Mutating a nanobody against a Fusobacterium mannose transporter subunit

The starting design is a nanobody of 119 residues, modelled against a largely helical surface of PTS mannose transporter subunit IIC from an unclassified Fusobacterium. Every structure and outcome here is computed by a structure prediction model, and no binding has been measured.

Target sequence, possibly a single domain of the protein: MGNQIWVAVLCHGNWGKELIEDIKKLFGLKNKFLVFPLLPNMSVEEYREEVEKVLKVAPQNTILISDLYGGTTSNTAIYLGIKYNLNAISGLSFSVILEIDKEEKVEKILEVLFLKQNKNVICVNLIEEFKKI

Starting nanobody: QVQLQESGGGLVQAGGSLRLSCAASGSIFNFDITGWYRQAPGKLRELVAAITIGGGTIYADSVKGRFTISRDNAKNTVYLQMNSLKAEDTAVYYCNARDFGSPSGSDYWGQGTQVTVSS

Modelled complex:
């Protein structure tokens, strides 16, 4: 259990898995990245269950990141984020992963991504957007 | 088609309490997230509270400690217990239910119920 952030990556298909593997090879990663591909034959409920199995044992220093706003991955991140009191963002990219991996606290990740001007990333705070609807 | 029916609004004195109810009718009932938003004149609609079918909750900072959201699964009804009411709680309160069972998701809105808090 160190001070690692757990980063749950929810992505359509396998590209998010490939992204994380390539970043790890090129730069290394100090935090724990867990990738959950949404595969073509999975129902929403099946996908939610697969992610939840891991989140049940995840530390509070966990953040969810999805690839597509308004889709199944984002909706799953919102649902489980509320259920487990975890932060969730949308906008999976090489740059966002690098920014996340610089930090050891989710609070600081959110500060860097949303409270300061950051030209390297474009992302959405899914829980805050849920509050504004 | 799913319909949401709010009840329990009305006029109440500051410091008083109200309990709002949201009942779902129709063929689709297992909403993933059900909750309450409110809108006061001249203000944007804001979340008050929401509850997942699995029991997770979220509250606006302005109502924490005063409002409690709950779900009665047998009656398919969601309640908002509003205690220690203040003038700034005056608003139209809307029930919202979300069904994430499709990739695009669907949400449903009630017509709203007026809550007025007088001094």
């Amino acid at each position: 259990m160190g001070n690692q952030i757990w980063v749950a990556v929810l992505c359509h298909g396998n590209w998010g898995k490939e992204l994380i593997e390539d970043i790890k090879k090129l730069f290394g990663l100090k935090n724990k990245f867990l990738v959950f591909p949404l595969l073509p034959n999975m129902s929403v409920e099946e996908y939610r269950e697969e992610v939840e199995k891991v989140l049940k044992v995840a530390p509070q220093n966990t953040i969810l990141i999805s690839d597509l706003y308004g889709g199944t991955t984002s909706n799953t991140a919102i649902y489980l984020g509320i259920k487990y009191n975890l932060n969730a963002i949308s906008g999976l990219s090489f740059s966002v992963i690098l920014e996340i991996d610089k930090e050891e606290k989710v609070e600081k990740i959110l500060e860097v991504l949303f409270l300061k001007q950051n030209k390297n990333v474009i992302c959405v705070n899914l829980i805050e957007e849920f509050k504004k609807i | 088609q799913v319909q949401l029916q709010e009840s329990g609004g009305g006029l109440v004195q500051a410091g008083g309490s109200l309990r709002l109810s949201c009942a779902a009718s129709g063929s689709i009932f297992n909403f993933d997230i059900t909750g309450w938003y409110r809108q006061a004149p001249g203000k944007l609609r804001e979340l008050v509270a929401a509850i997942t079918i699995g029991g997770g909750t979220i509250y606006a900072d302005s109502v924490k400690g005063r409002f409690t959201i709950s779900r009665d699964n047998a009656k398919n009804t969601v309640y908002l217990q509003m205690n220690s009411l203040k003038a700034e709680d005056t608003a139209v309160y809307y029930c919202n239910a979300r069904d994430f069972g499709s990739p695009s998701g669907s949400d449903y809105w009630g017509q709203g119920t007026q809550v007025t808090v007088s001094s």

Residues are numbered sequentially along each chain, not by an antibody scheme. The binder's CDR loops gather D32, I33, T52, I53 and F100 around target Y79, while its I33, L47, A50 and R98 meet target F130. The framework takes part too: Y37 and L47 form hydrogen bonds to the target's backbone at F130 and K131, and Y37 and W109 rest against target I133. Each round mutates the best binder so far, called the incumbent.

Round 1. D32 in CDR1 forms a salt bridge with target R48 and lies against target Y79. What does D32T do?

Prediction: The variant is a poorer predicted binder, and the model cannot place it with confidence. Threonine has no charge, so the loss of the pairing with R48 is a likely cause.

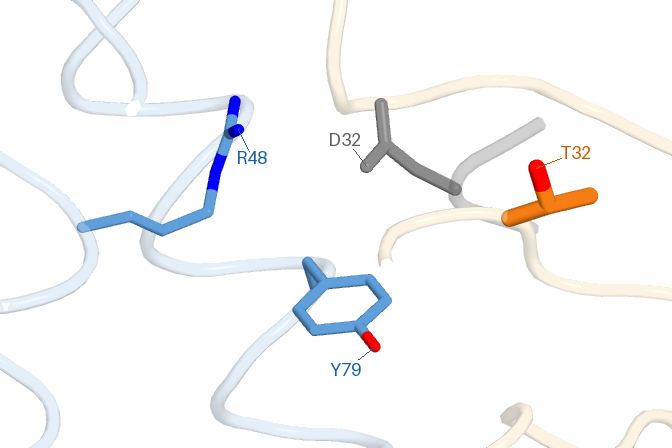
Binder mutation D32T beside target R48 and Y79, with the old side chain in gray, the new one in orange and target residues in blue. Dashes in these pictures mark polar contacts in a single prediction; only those that persist from model to model count as bonds in the text.

Round 2. I33, also in CDR1, touches the rings of target Y79 and F130. How does I33S fare?

Prediction: Predicted affinity falls steeply, and no reliable pose emerges. A small, polar serine probably cannot replace the hydrophobic surface that isoleucine offers these rings.

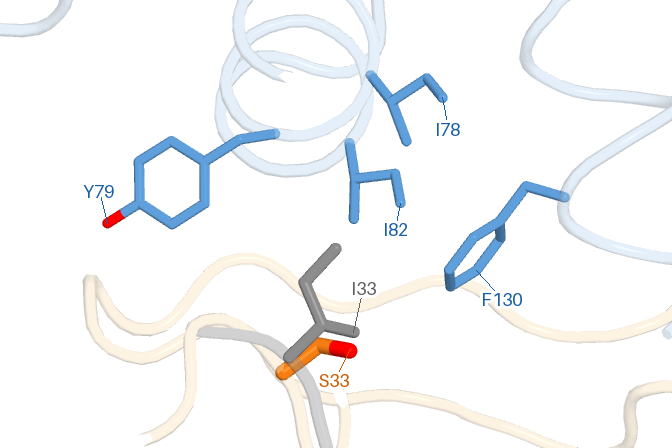
I33S with target I78, Y79, I82 and F130.

Round 3. G56 in CDR2 only grazes target I82 and K83. What follows from G56L?

Prediction: By the model, the variant is much less likely to bind, and its placement is uncertain. There may be no room for leucine, or the loop may need a backbone shape that glycine adopts most easily.

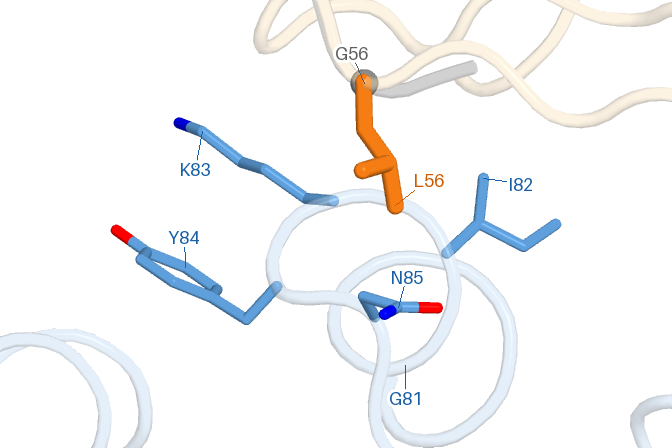
G56L, with the variant laid onto the earlier design's pose, near target I82, K83 and Y84.

Round 4. G56M puts a flexible, unbranched methionine at the same spot beside target I82 and K83. What is the effect?

Prediction: This is a far poorer predicted binder than the incumbent, with no dependable pose. Side-chain flexibility does not help, which suggests that the trouble is added bulk or the loss of glycine itself.

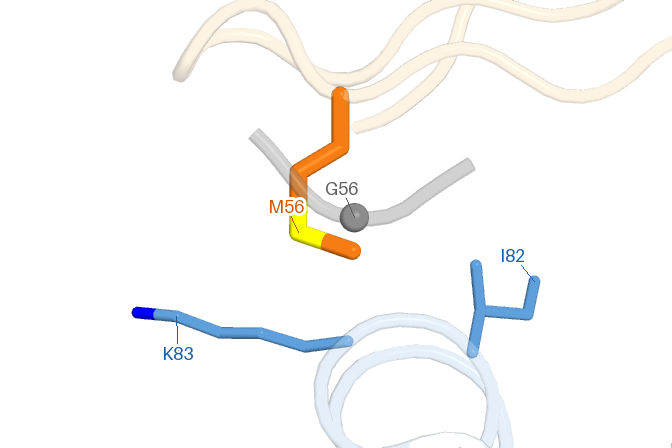
G56M beside target I82 and K83.

Round 5. F100 in CDR3 leans on target N75 and Y79. What happens with F100T?

Prediction: Predicted affinity falls, and the starting design remains the incumbent. The model is unsure where the variant sits, but threonine is probably too short to cover the surface that the ring reaches.

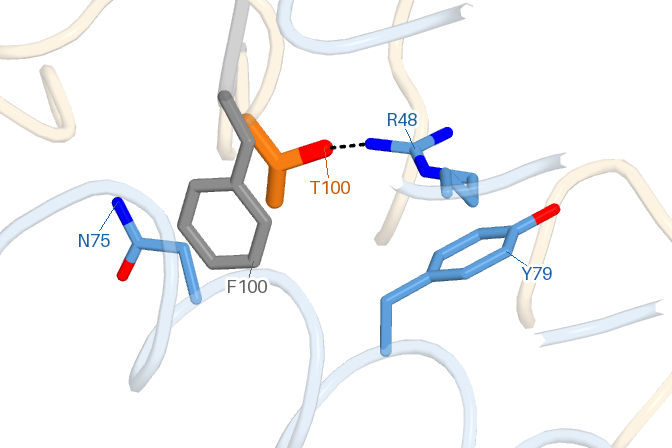
F100T with target R48, N75 and Y79.

Round 6. N96 in CDR3 makes no consistent contact with the target. What does N96F do?

Prediction: The variant is a much better predicted binder and becomes the incumbent. F96 settles against target F130 and I133, although binder I58 loses touch with target K131. The ring appears to fill out a hydrophobic patch that asparagine leaves unused.

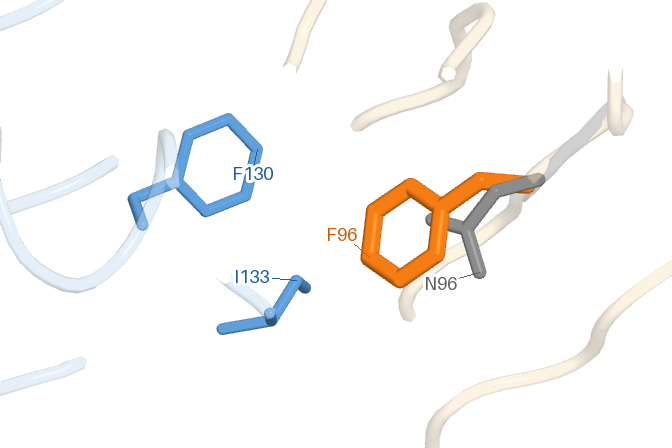
N96F beside target F130 and I133.

Round 7. With F96 in place, binder G56 still just brushes target I82 and K83. How does G56M fare in this setting?

Prediction: Predicted affinity falls sharply, and the model settles on no convincing pose. Better packing elsewhere apparently does not relieve the constraint at position 56.

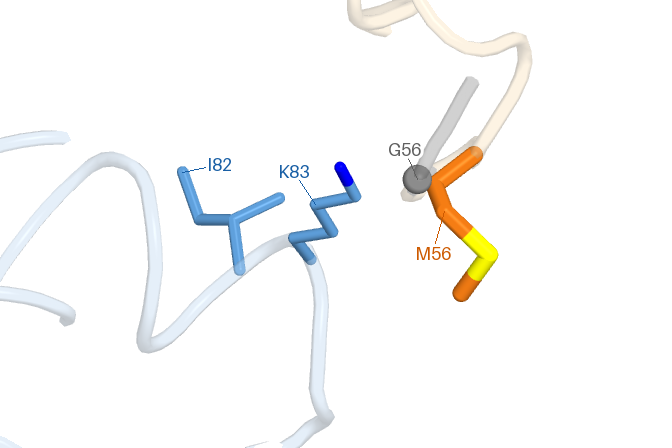
G56M with target I82 and K83.

Round 8. Binder T52 contacts target Y79 and I82, binder F96 contacts target F130 and I133, and binder P103 skims target G71. What comes of combining T52E, F96S and P103Q?

Prediction: The combination is far less likely to bind, by the model. The pose shifts, and E52 keeps contact with Y79 but leaves I82 and forms a salt bridge with target R48. Binder D32 loses its own bridge to R48 and instead hydrogen bonds to target T72 and N75. S96 has no steady partner, and Q103 only brushes target L68. Binder A50 also parts from target F130, and binder R45 loses a hydrogen bond to the backbone of target I133. Removal of the ring and competition for R48 are both plausible causes, but their effects cannot be separated.

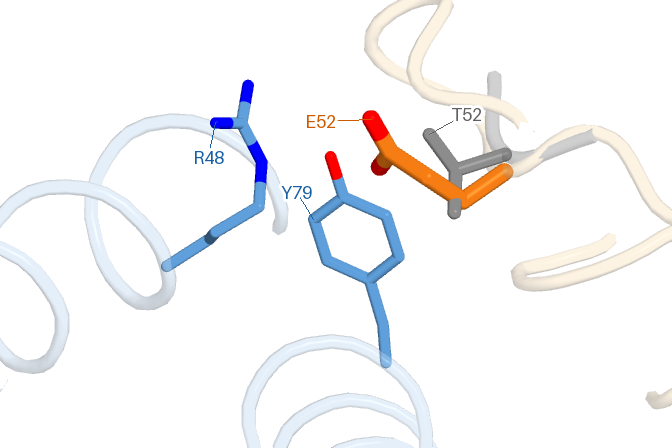
T52E, with the old binder laid onto the new pose, near target R48 and Y79.

Round 9. The backbone of binder G54 hydrogen bonds to target Y79, binder I58 touches target I82, and binder R98 lies against target F130. What do G54A, I58F and R98I do together?

Prediction: Predicted affinity falls a long way, leaving no trustworthy pose to inspect. Alanine might strain the loop, phenylalanine might crowd I82, or isoleucine might fit poorly against F130. No single mutation can be blamed.

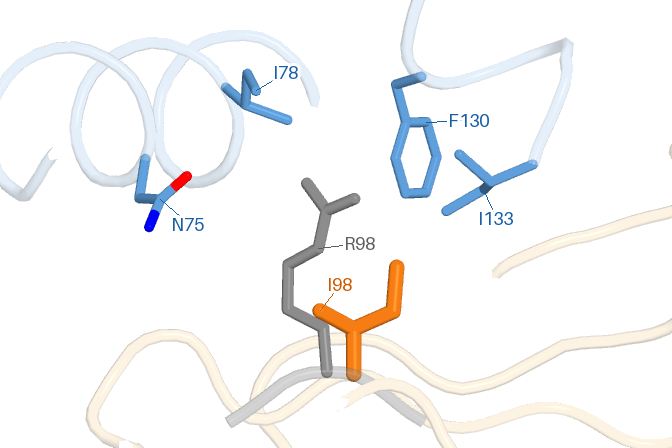
R98I with target N75, I78, F130 and I133.

Round 10. Binder F96 rests on target F130 and I133. What is the result of F96M?

Prediction: Methionine makes a poorer predicted binder. It keeps the contact with F130 but loses I133, so hydrophobic character alone seems insufficient. The broad ring probably spans this patch better.

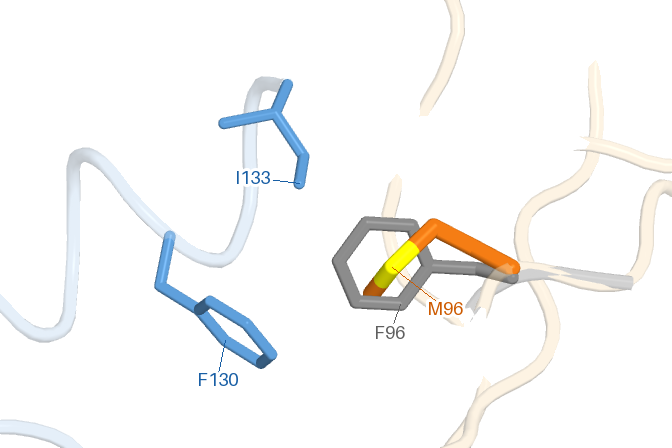
F96M beside target F130 and I133.

Round 11. Binder A50 and R98 both touch target F130, and binder D107 lightly brushes target I133. How does a variant with A50E, R98L and D107L fare?

Prediction: By the model it is much less likely to bind, and it cannot be positioned reliably. Burying a charged glutamate against F130 could be costly, though either leucine may contribute.

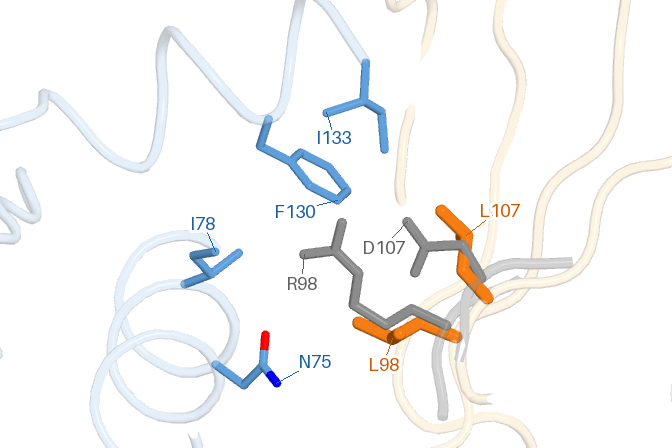
R98L and D107L, with the variant laid onto the earlier design's pose, near target N75, I78, F130 and I133.

Round 12. I53 in CDR2 sits against target Y79. What does I53N change?

Prediction: Predicted affinity rises, and N53 joins F96 in the incumbent. Asparagine keeps the contact with Y79 and adds a hydrogen bond to it, while binder T52 gains contact with target K83. Tyrosine has a hydroxyl as well as a ring, which may explain why a polar partner suits it here.

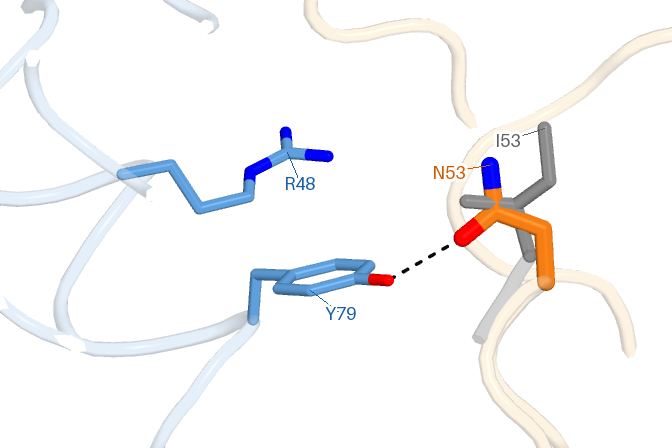
I53N with target R48 and Y79.

Round 13. Binder F31 and S104 have no steady target contacts, while binder R98 touches target F130. What follows from F31I, R98W and S104G?

Prediction: The result is a poorer predicted binder. W98 reaches target N75 and I78 as well as F130, G104 grazes target G70 and N75, and I31 stays out of steady contact. These contacts do not explain the decline.

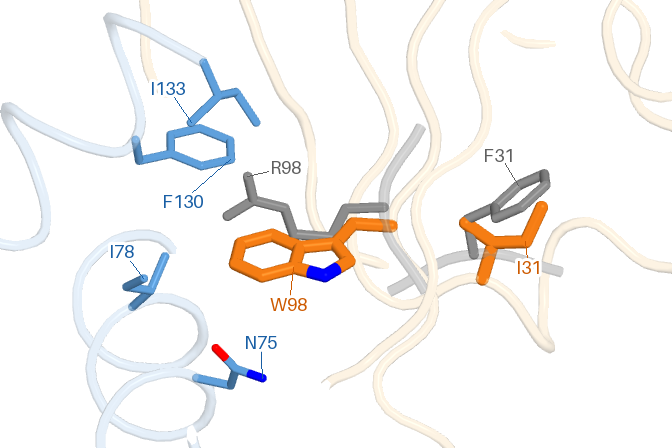
R98W and F31I, shown with target N75, I78, F130 and I133.

Round 14. S104 in CDR3 has no regular partner on the target. What does S104G do alone?

Prediction: Predicted affinity is about the same, and the incumbent keeps S104. G104 makes only glancing contact with target G70 and N75. The decline in round 13 therefore more likely comes from F31I, R98W or the combination.

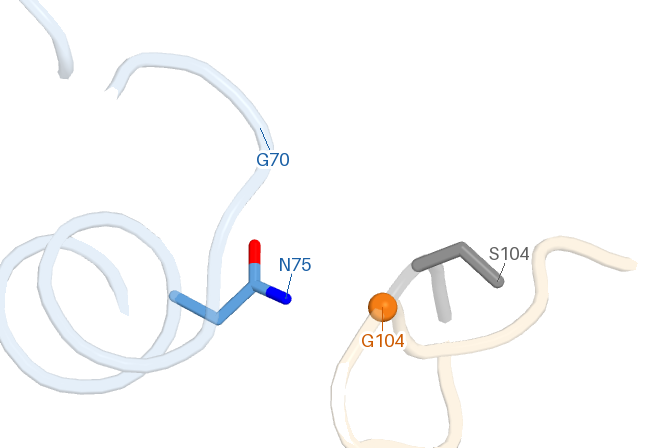
S104G near target G70 and N75.

Round 15. In the incumbent, I58 touches target I82 and K131, R98 touches target F130, and D107 skims target I133. What is the effect of I58L, R98W and D107K together?

Prediction: The variant is more likely to bind, by the model, and all three mutations pass into the incumbent. L58 keeps I82 and K131 and adds F130, W98 covers target N75, I78 and F130, and K107 has no steady contact. Binder F100 gains target V44, while binder T52 loses target K83. Fuller packing around F130 is a plausible reason, though this round cannot divide the credit.

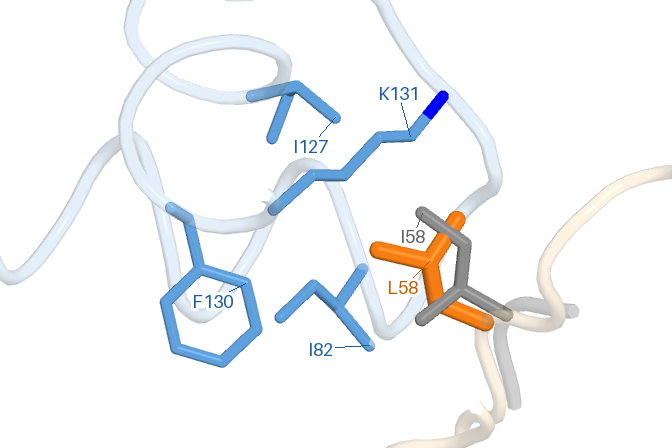
I58L with target I82, I127, F130 and K131.

Round 16. Binder W98 lies across target N75, I78 and F130. What happens when W98R puts arginine back?

Prediction: Predicted affinity falls, so W98 stays. R98 only brushes N75 and F130. Binder T52 regains target K83, but binder L47 loses target F130, and the hydrogen bonds from binder R45 to target I133 and from binder G54 to target Y79 disappear. Tryptophan thus helps in this setting, probably because its large ring steadies the pose. The result of round 13 may then reflect F31I, or a need for L58 or K107 alongside W98.

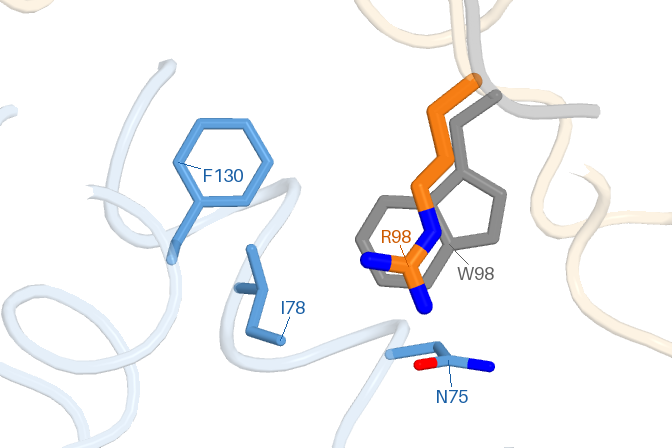
W98R with target N75, I78 and F130.

The best design overall is the one from round 15, carrying I53N, I58L, N96F, R98W and D107K. It is a far better predicted binder than the starting design, and its interface is modelled with confidence.

Final nanobody: QVQLQESGGGLVQAGGSLRLSCAASGSIFNFDITGWYRQAPGKLRELVAAITNGGGTLYADSVKGRFTISRDNAKNTVYLQMNSLKAEDTAVYYCFAWDFGSPSGSKYWGQGTQVTVSS

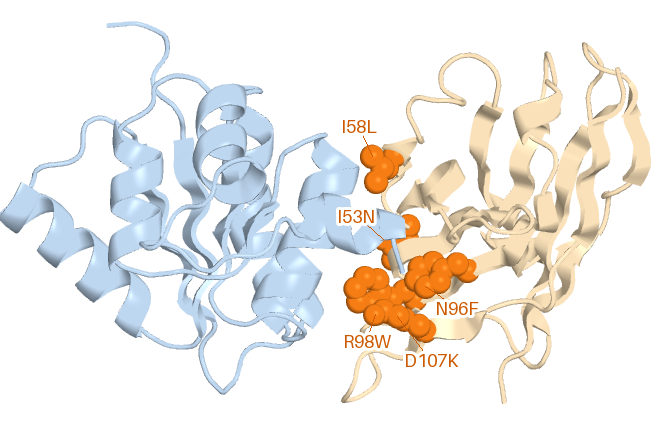
The whole final complex, with the target in pale blue, the binder in pale orange and side chains that differ from the start as orange spheres.

The predictions favor a binder that surrounds target F130 and its neighbours I78 and I133 with hydrophobic side chains. The clearest support is for aromatic rings in CDR3: phenylalanine over asparagine or methionine at 96, and tryptophan over arginine at 98 in the final setting. Binder I33, L47, A50, L58 and W109 complete this patch, while Y37, R45 and L47 hydrogen bond to the target's backbone. L58 and K107 are never tested alone, so their own value is uncertain.

Around target Y79, the predictions favor mixed chemistry: a hydrophobic side chain at binder position 33, a ring at 100, a hydrogen-bonding asparagine at 53, and an acidic residue at 32 to pair with target R48. They argue against small polar replacements at 33 and 100, against removing the charge at 32, and against a bulky side chain in place of G56, even though that glycine hardly meets the target. Glutamate at 50 or 52 is also suspect, but only on the evidence of combined mutations.